The target is a STAS domain-containing protein from Alphaproteobacteria.

Target sequence: MVSVRKEAIVTIEGTLGVKDSKDIGQRLYEALDKHECVTIDVHEQAECSIGIVQIIISAQRTARHLGRELRLADTPSPAFKTILIRAGLLSPDGGARTEEEQFWVSSAAELDRELDGVTS

Starting binder sequence: SYYEEEAEKAIKMMEKQVKAMIKEEPSLEKLYEKGKKQLAQLRKIFAKASPSQRMRVALKITRLAKEIVEEAKRRLEARRKAKAQ

Predicted starting complex, target first:
């Protein structure tokens, strides 16, 4: 029986090219395969990189398939929010109505700080 | 959902077990009241949480409820040992 670890953080930083997309997708798949929850920490330099949205969407499909939790570490920057609106992943006013839209604006860091404040 | 049901089950189990322990050791009342306040705060966070965050909050509730039971058991055993001396 294989033991599954609880949590991992996958940090994506720097400007990403097409080759980097494959490597990051592999890192996310491995993290989701080995952990119950994966938090993606997308640094601002990476938010506007080609393919970042598709990489995260692919990770969401993997998480659903494996029964894992996937989270974003922080709310999107204004520039990234614009990209998400243009992609149809957020409402034109930047609001989040659907469960999928709410994924993109949620902050794992804020939630975890709030939860820790209750139980510390 | 499964996680929500497990959280409610954990709270009910905690309340039942700790109330029984309080009958033997009334000093556990403070632990119980603090635990109830913390759980109420987590329920408020759950009510405000987005659907994508609700599983995590429910898991935190379950873990806290179980931790309250284990702490109550530890304190009760310590009290029994102290009374036997």
């Amino acid at each position: 029986m294989v033991s599954v670890r609880k949590e991992a953080i996958v940090t994506i930083e720097g400007t990403l090219g097409v080759k980097d997309s494959k490597d990051i997708g592999q890192r996310l798949y491995e993290a989701l395969d080995k952990h119950e929850c994966v938090t993606i920490d997308v640094h601002e330099q990476a938010e506007c990189s080609i393919g970042i949205v598709q990489i995260i969407i692919s990770a969401q499909r993997t998480a659903r398939h494996l029964g894992r939790e996937l989270r974003l570490a922080d709310t999107p920057s204004p520039a990234f929010k614009t990209i998400l609106i243009r992609a149809g992943l957020l409402s034109p006013d930047g609001g989040a109505r659907t469960e999928e839209e709410q994924f993109w604006v949620s902050s794992a860091a804020e939630l975890d700080r709030e939860l820790d404040g209750v139980t510390s | 959902s499964y996680y929500e049901e497990e959280a409610e089950k954990a709270i009910k189990m905690m309340e039942k077990q700790v109330k029984a322990m309080i009958k033997e050791e009334p000093s556990l009342e403070k632990l119980y009241e603090k635990g109830k306040k913390q759980l109420a705060q987590l329920r408020k966070i759950f009510a405000k949480a987005s659907p994508s965050q609700r599983m995590r909050v429910a898991l935190k509730i379950t873990r806290l409820a179980k931790e309250i039971v284990e702490e109550a058991k530890r304190r009760l055993e310590a009290r029994r040992k102290a009374k036997a001396q």

All the structures and binding effects described here are computed, and none has been measured.

The first design makes two edits to the starting binder, our initial reference: isoleucine 45 to methionine and lysine 60 to proline. Ile45 rests against the target's Glu114 and Leu115, while Lys60 lies along Leu115 and Thr119 and forms a salt bridge with Asp116. The design is predicted to bind far worse, with no reliable placement on the target. Proline is the natural suspect, since it breaks the backbone hydrogen bonding of a helix, but methionine may contribute.

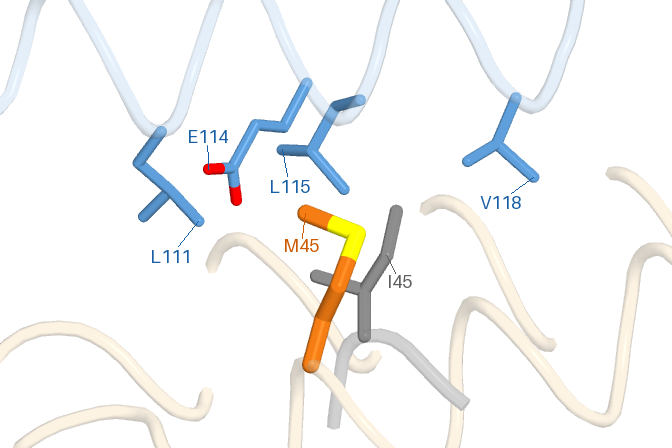
Isoleucine 45 to methionine near the target's Leu111, Glu114, Leu115 and Val118, with the old side chain in gray, the new one in orange and target residues in blue. The close-ups each come from a single predicted structure, whose polar contacts are dashed; the text counts only contacts that most of the models share.

Next come glutamine 41 to isoleucine and arginine 56 to tyrosine. Gln41 touches the target's Val118. Arg56 forms a salt bridge with the target's Glu7 and lies against Arg71, Leu111 and Leu115. Predicted binding is far worse, and the binder finds no convincing position. Tyrosine cannot supply the positive charge that pairs with Glu7, which may be part of the cost.

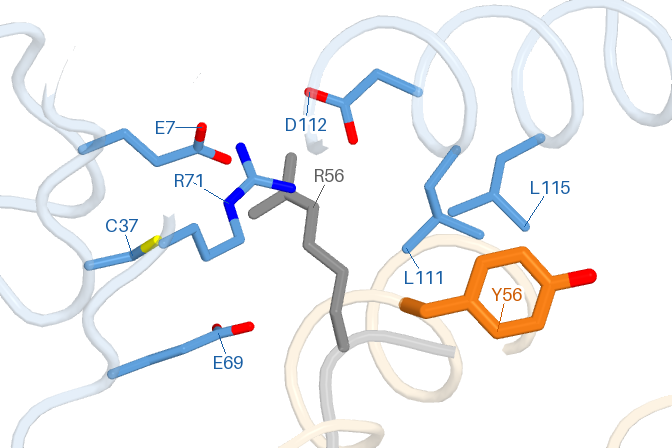
Arginine 56 to tyrosine, overlaid on the reference pose, with the target's Glu7, Arg71, Leu111 and Leu115.

Another design combines leucine 42 to lysine with serine 52 to lysine. Leu42 sits on the target's Val118, and Ser52 only grazes a patch including Gln102, Phe103 and Ser106. This pair is predicted to bind far worse, leaving the complex uncertain. Lys42 would put a charge against a greasy valine, and Lys52 may crowd a spot that suits a small residue.

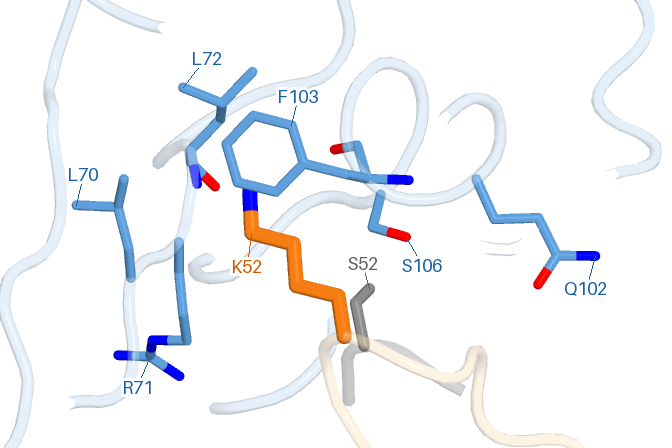
Serine 52 to lysine, overlaid on the reference pose, near the target's Gln102, Phe103 and Ser106.

Now take tyrosine 3 to phenylalanine and lysine 60 to valine. Tyr3 has no regular contact with the target, whereas Lys60 reaches the target's Leu115, Asp116 and Thr119. The design is predicted to bind better and becomes the reference. Phe3 makes no steady contact here, and Val60 touches only Leu115. The Asp116 salt bridge is evidently dispensable, and a compact hydrophobic group may suit the leucine better, though the gain belongs to both edits together.

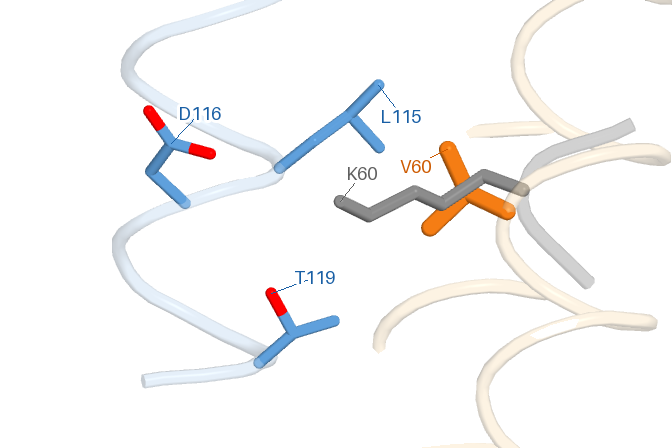
Lysine 60 to valine beside the target's Leu115, Asp116 and Thr119.

The following edits are proline 51 to glutamate and glutamine 53 to methionine. Pro51 meets the target's Glu99 and Gln102, and Gln53 meets Ser106 and Leu111. The result is predicted to bind far worse, with no dependable arrangement of the two chains. Glu51 would bring a negative charge near Glu99, and Met53 gives up a polar amide, but this pair cannot tell us which matters.

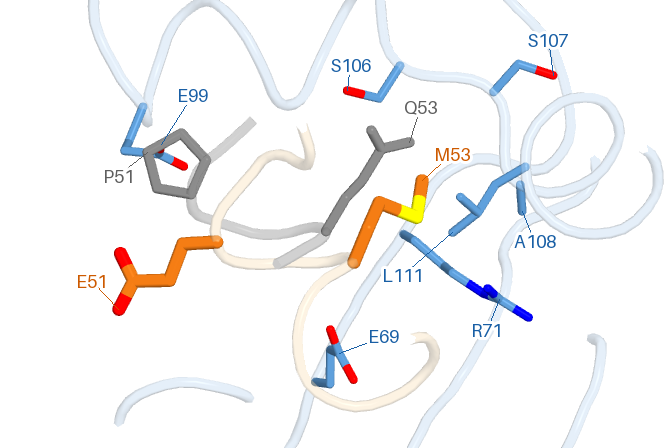
Glutamine 53 to methionine and proline 51 to glutamate, with the target's Glu99, Ser106, Ser107 and Leu111.

Proline 51 to glutamate appears again, this time with alanine 49 to lysine. Ala49 sits in a binder loop with no lasting target contact, close to where Pro51 meets the target's Glu99 and Gln102. This version is predicted to bind better, so both edits join the reference. Lys49 forms a salt bridge with the target's Glu114, and Glu51 lies against Glu99 despite their like charges. The new bridge plausibly drives the gain, even as the binder's Val57 loses touch with Leu111. Since Glu51 is tolerated here, suspicion for the previous design shifts toward Met53.

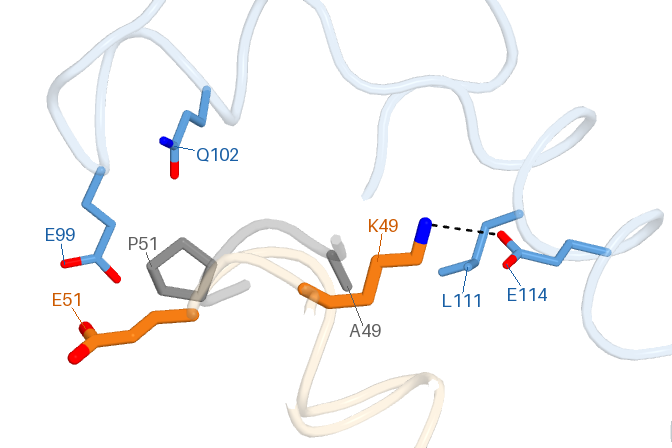
Proline 51 to glutamate and alanine 49 to lysine, with the target's Glu99, Gln102, Leu111 and Glu114.

The next design carries arginine 56 to lysine and valine 57 to isoleucine. Arg56 now forms salt bridges with the target's Glu7 and Glu69 while lying against Arg71, Leu111 and Leu115. Val57 also touches Leu115. Conservative as they look, these edits are predicted to make binding far worse, and no clear pose emerges. Lysine keeps the charge but lacks arginine's broad, flat tip, which may be needed to span both glutamates. Isoleucine's added bulk could also interfere.

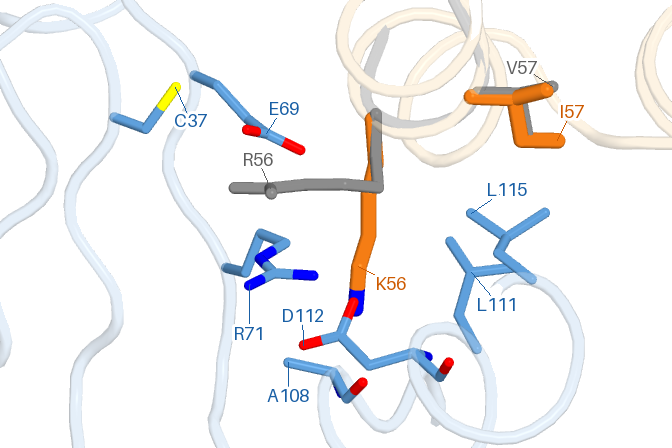
Arginine 56 to lysine and valine 57 to isoleucine, overlaid on the reference pose, with the target's Glu69, Arg71, Leu111 and Leu115.

Then come glutamine 38 to tyrosine and arginine 56 to threonine. Gln38 hydrogen-bonds to the backbone of the target's Val118, and Arg56 links the target's glutamates and leucines as before. Binding is predicted to be far worse, with the binder's position unresolved. Threonine is short and uncharged, so it probably cannot replace either the salt bridges or the packing.

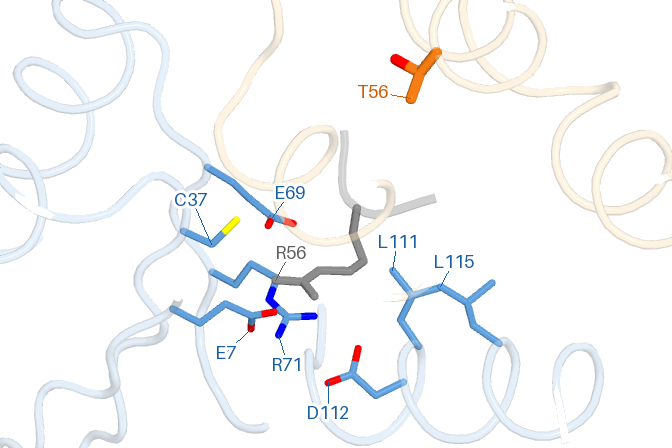
Arginine 56 to threonine, overlaid on the reference pose, with the target's Glu7, Glu69, Arg71 and Leu115.

Glutamine 38 to threonine is paired with glutamine 53 to isoleucine. The old side chains contact the target's Val118 backbone and its Ser106 and Leu111, respectively. The design is predicted to bind far worse and yields no trustworthy complex. Both replacements are shorter and branch next to the backbone, so they may lose reach while also suiting their helices less well.

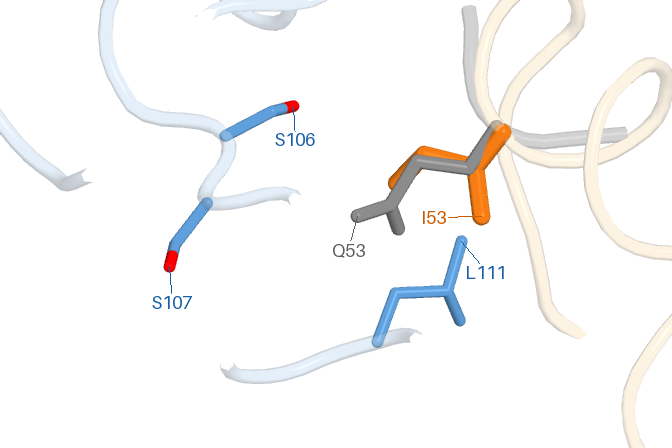
Glutamine 53 to isoleucine, overlaid on the reference pose, beside the target's Ser106, Ser107 and Leu111.

Consider serine 50 to asparagine with arginine 56 to lysine. Ser50 touches the target's Gln102, and Arg56 pairs with Glu7 and Glu69. Here the prediction is far worse binding. Asn50 keeps Gln102 and adds a hydrogen bond to the target's Ser106, which the binder's Gln53 no longer touches. Lys56 retains Glu7 and the leucines but loses Glu69 entirely, suggesting that positive charge alone does not reproduce arginine's role.

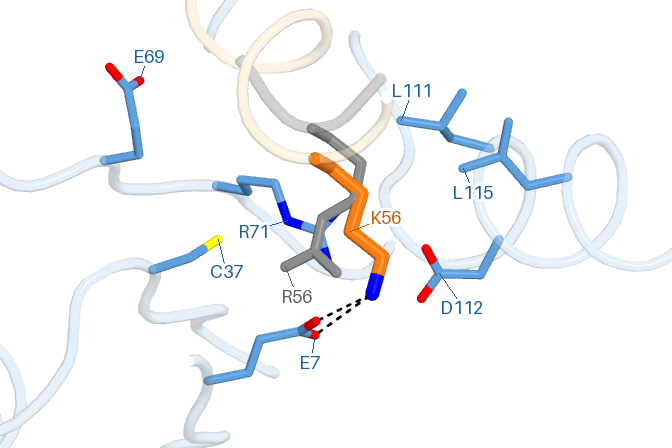
Arginine 56 to lysine among the target's Glu7, Glu69, Arg71, Leu111 and Leu115.

Glutamine 38 to tyrosine returns alongside glutamine 53 to arginine. Gln38 bonds to the target's Val118 backbone, while Gln53 rests on Ser106 and Leu111. The combination is predicted to bind far worse, and its docking is unclear. Both new side chains are larger, and either might fit poorly where glutamine sat.

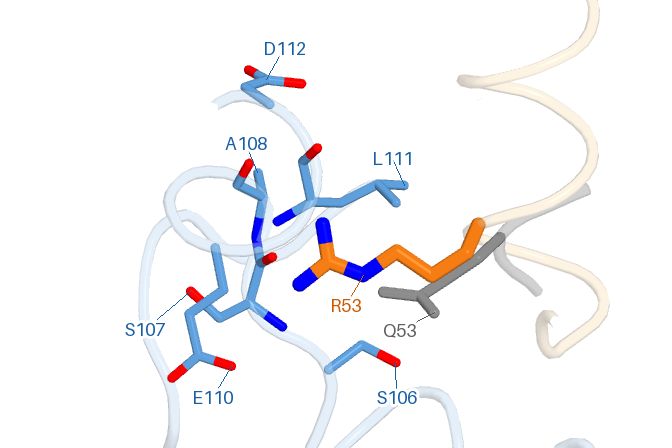
Glutamine 53 to arginine, overlaid on the reference pose, near the target's Ser106, Ser107, Leu111 and Asp112.

The next pair is serine 50 to asparagine and serine 52 to leucine. Ser50 contacts the target's Gln102, and Ser52 lightly brushes Gln102, Phe103 and Ser106. This design is predicted to bind worse. The binder shifts: Leu52 settles against the target's Gln60, Ala63, Arg64 and Phe103, and Asn50 bonds to the backbone of Glu99. New salt bridges appear, but the binder's Gln53 leaves Ser106 and Leu111. A larger residue at 52 may force a different seating whose new contacts do not repay those lost.

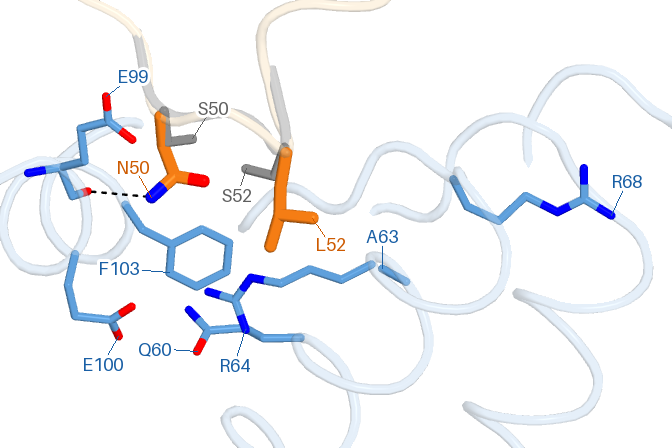
Serine 52 to leucine and serine 50 to asparagine, with the old binder overlaid on the new pose, near the target's Gln60, Arg64, Glu99 and Phe103.

Now glutamine 53 to threonine accompanies arginine 56 to tyrosine. Gln53 touches the target's Ser106 and Leu111, and Arg56 holds Glu7 and Glu69. Predicted binding is worse. Thr53 keeps only Leu111. Tyr56 preserves much of arginine's packing and hydrogen-bonds to Glu7, but both of its predecessor's salt bridges disappear. A flat ring seems able to fill the space without replacing the charge.

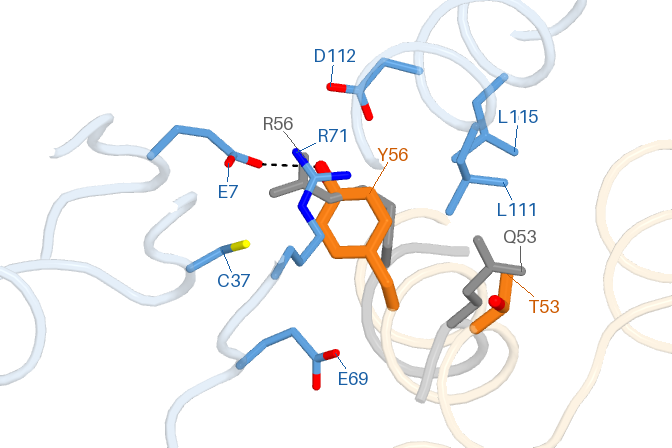
Arginine 56 to tyrosine and glutamine 53 to threonine, with the target's Glu7, Glu69, Arg71, Leu111 and Leu115.

Another design brings together lysine 49 to glutamate and glutamine 53 to leucine. Lys49 pairs with the target's Glu114, and Gln53 lies on Ser106 and Leu111. It is predicted to bind far worse, without a well-defined pose. Reversing the charge at 49 would turn attraction into repulsion, although Leu53 may share the blame.

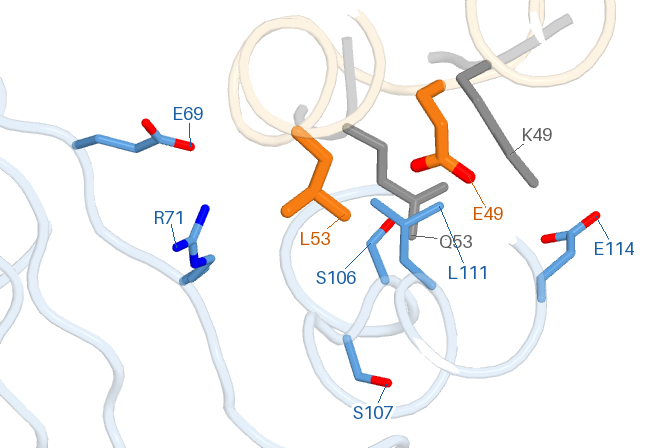
Glutamine 53 to leucine and lysine 49 to glutamate, with the target's Ser106, Leu111 and Glu114.

Glutamate 51 to asparagine follows, with glutamine 53 to arginine. Glu51 sits against the target's like-charged Glu99, and Gln53 against Ser106 and Leu111. These edits are predicted to leave binding far worse. Asn51 has no steady contact, and Arg53 keeps only Leu111. The binder's Arg56 gains the target's Asp112 but loses Glu69 and Leu115, so any relief from repulsion seems outweighed by a disturbed fit.

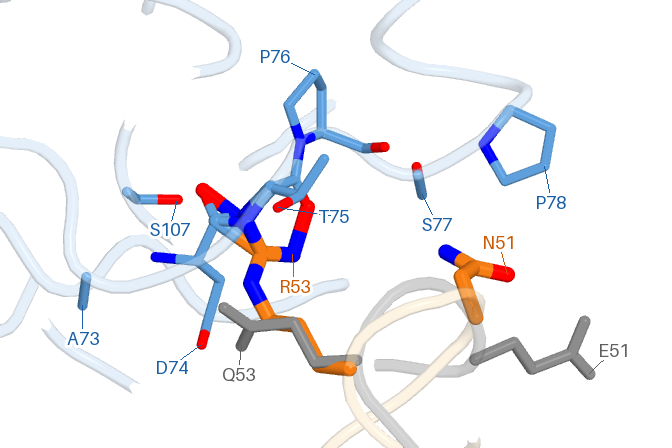
Glutamine 53 to arginine and glutamate 51 to asparagine, with the old binder overlaid on the new pose, near the target's Ala73 to Pro78 and Ser107.

Next are isoleucine 11 to valine and glutamate 29 to lysine, where neither old residue regularly touches the target. The design is predicted to bind better and takes over as the reference. The new residues also stay clear of the target, and the binder's Gln53 loses its contact with Ser106. The contacts do not explain the gain, which might reflect the binder's internal packing or overall charge.

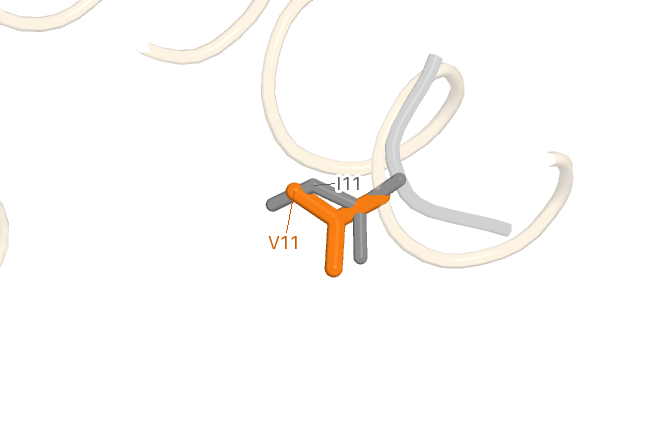
Isoleucine 11 to valine, with no target residue close enough to draw.

Leucine 39 to phenylalanine and arginine 75 to leucine also alter residues with no consistent target contact. The design is predicted to bind about as well as the reference, which stays in place. Neither new side chain engages the target, consistent with the unchanged result.

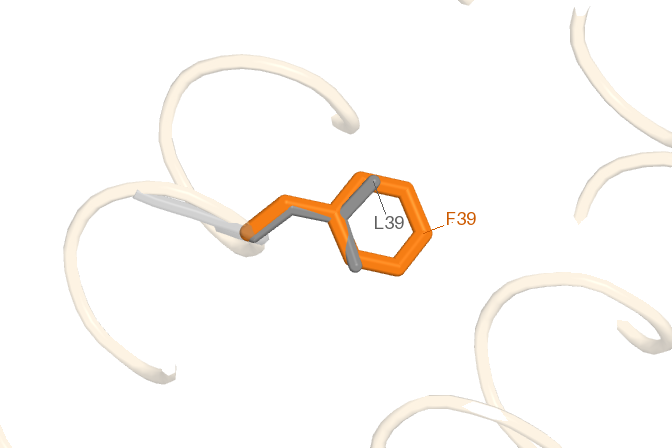
Leucine 39 to phenylalanine, with no target residue near enough to show.

The best design therefore carries Phe3, Val11, Lys29, Lys49, Glu51 and Val60. It is predicted to bind far better than the starting binder, with a confidently modelled interface in which Phe3 now touches the target's Glu36 and the binder's Arg63 pairs with Glu7.

Final binder sequence: SYFEEEAEKAVKMMEKQVKAMIKEEPSLKKLYEKGKKQLAQLRKIFAKKSESQRMRVALVITRLAKEIVEEAKRRLEARRKAKAQ

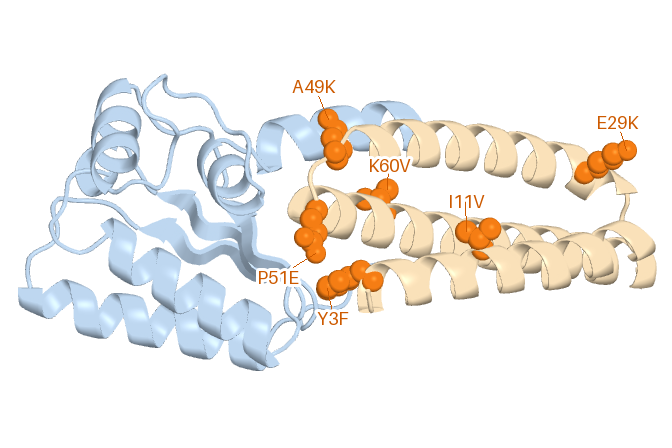
The final complex, with the target in pale blue, the binder in pale orange and side chains that differ from the start as orange spheres.

For this target, the predictions favor hydrophobic packing along its helix bearing Leu111, Leu115 and Val118, flanked by positive charges. The binder's Leu42, Ile45, Val57 and Val60 supply that packing, with Gln41 alongside. Arginine is preferred at binder position 56, where it reaches the target's Glu7, Glu69 and both leucines, and lysine at 49 complements the target's Glu114. Glutamine is favored at 38, for the target's Val118 backbone, and at 53, against its Leu111, with small serines at 50 and 52.

The predictions argue against replacing the binder's Arg56 or Gln53, enlarging position 52, placing a charge at 42 or a negative charge at 49, and putting proline in the helix at 60. Because every edit came with a partner, these preferences are inferences, best supported at 53 and 56, where several different replacements all accompanied worse predicted binding.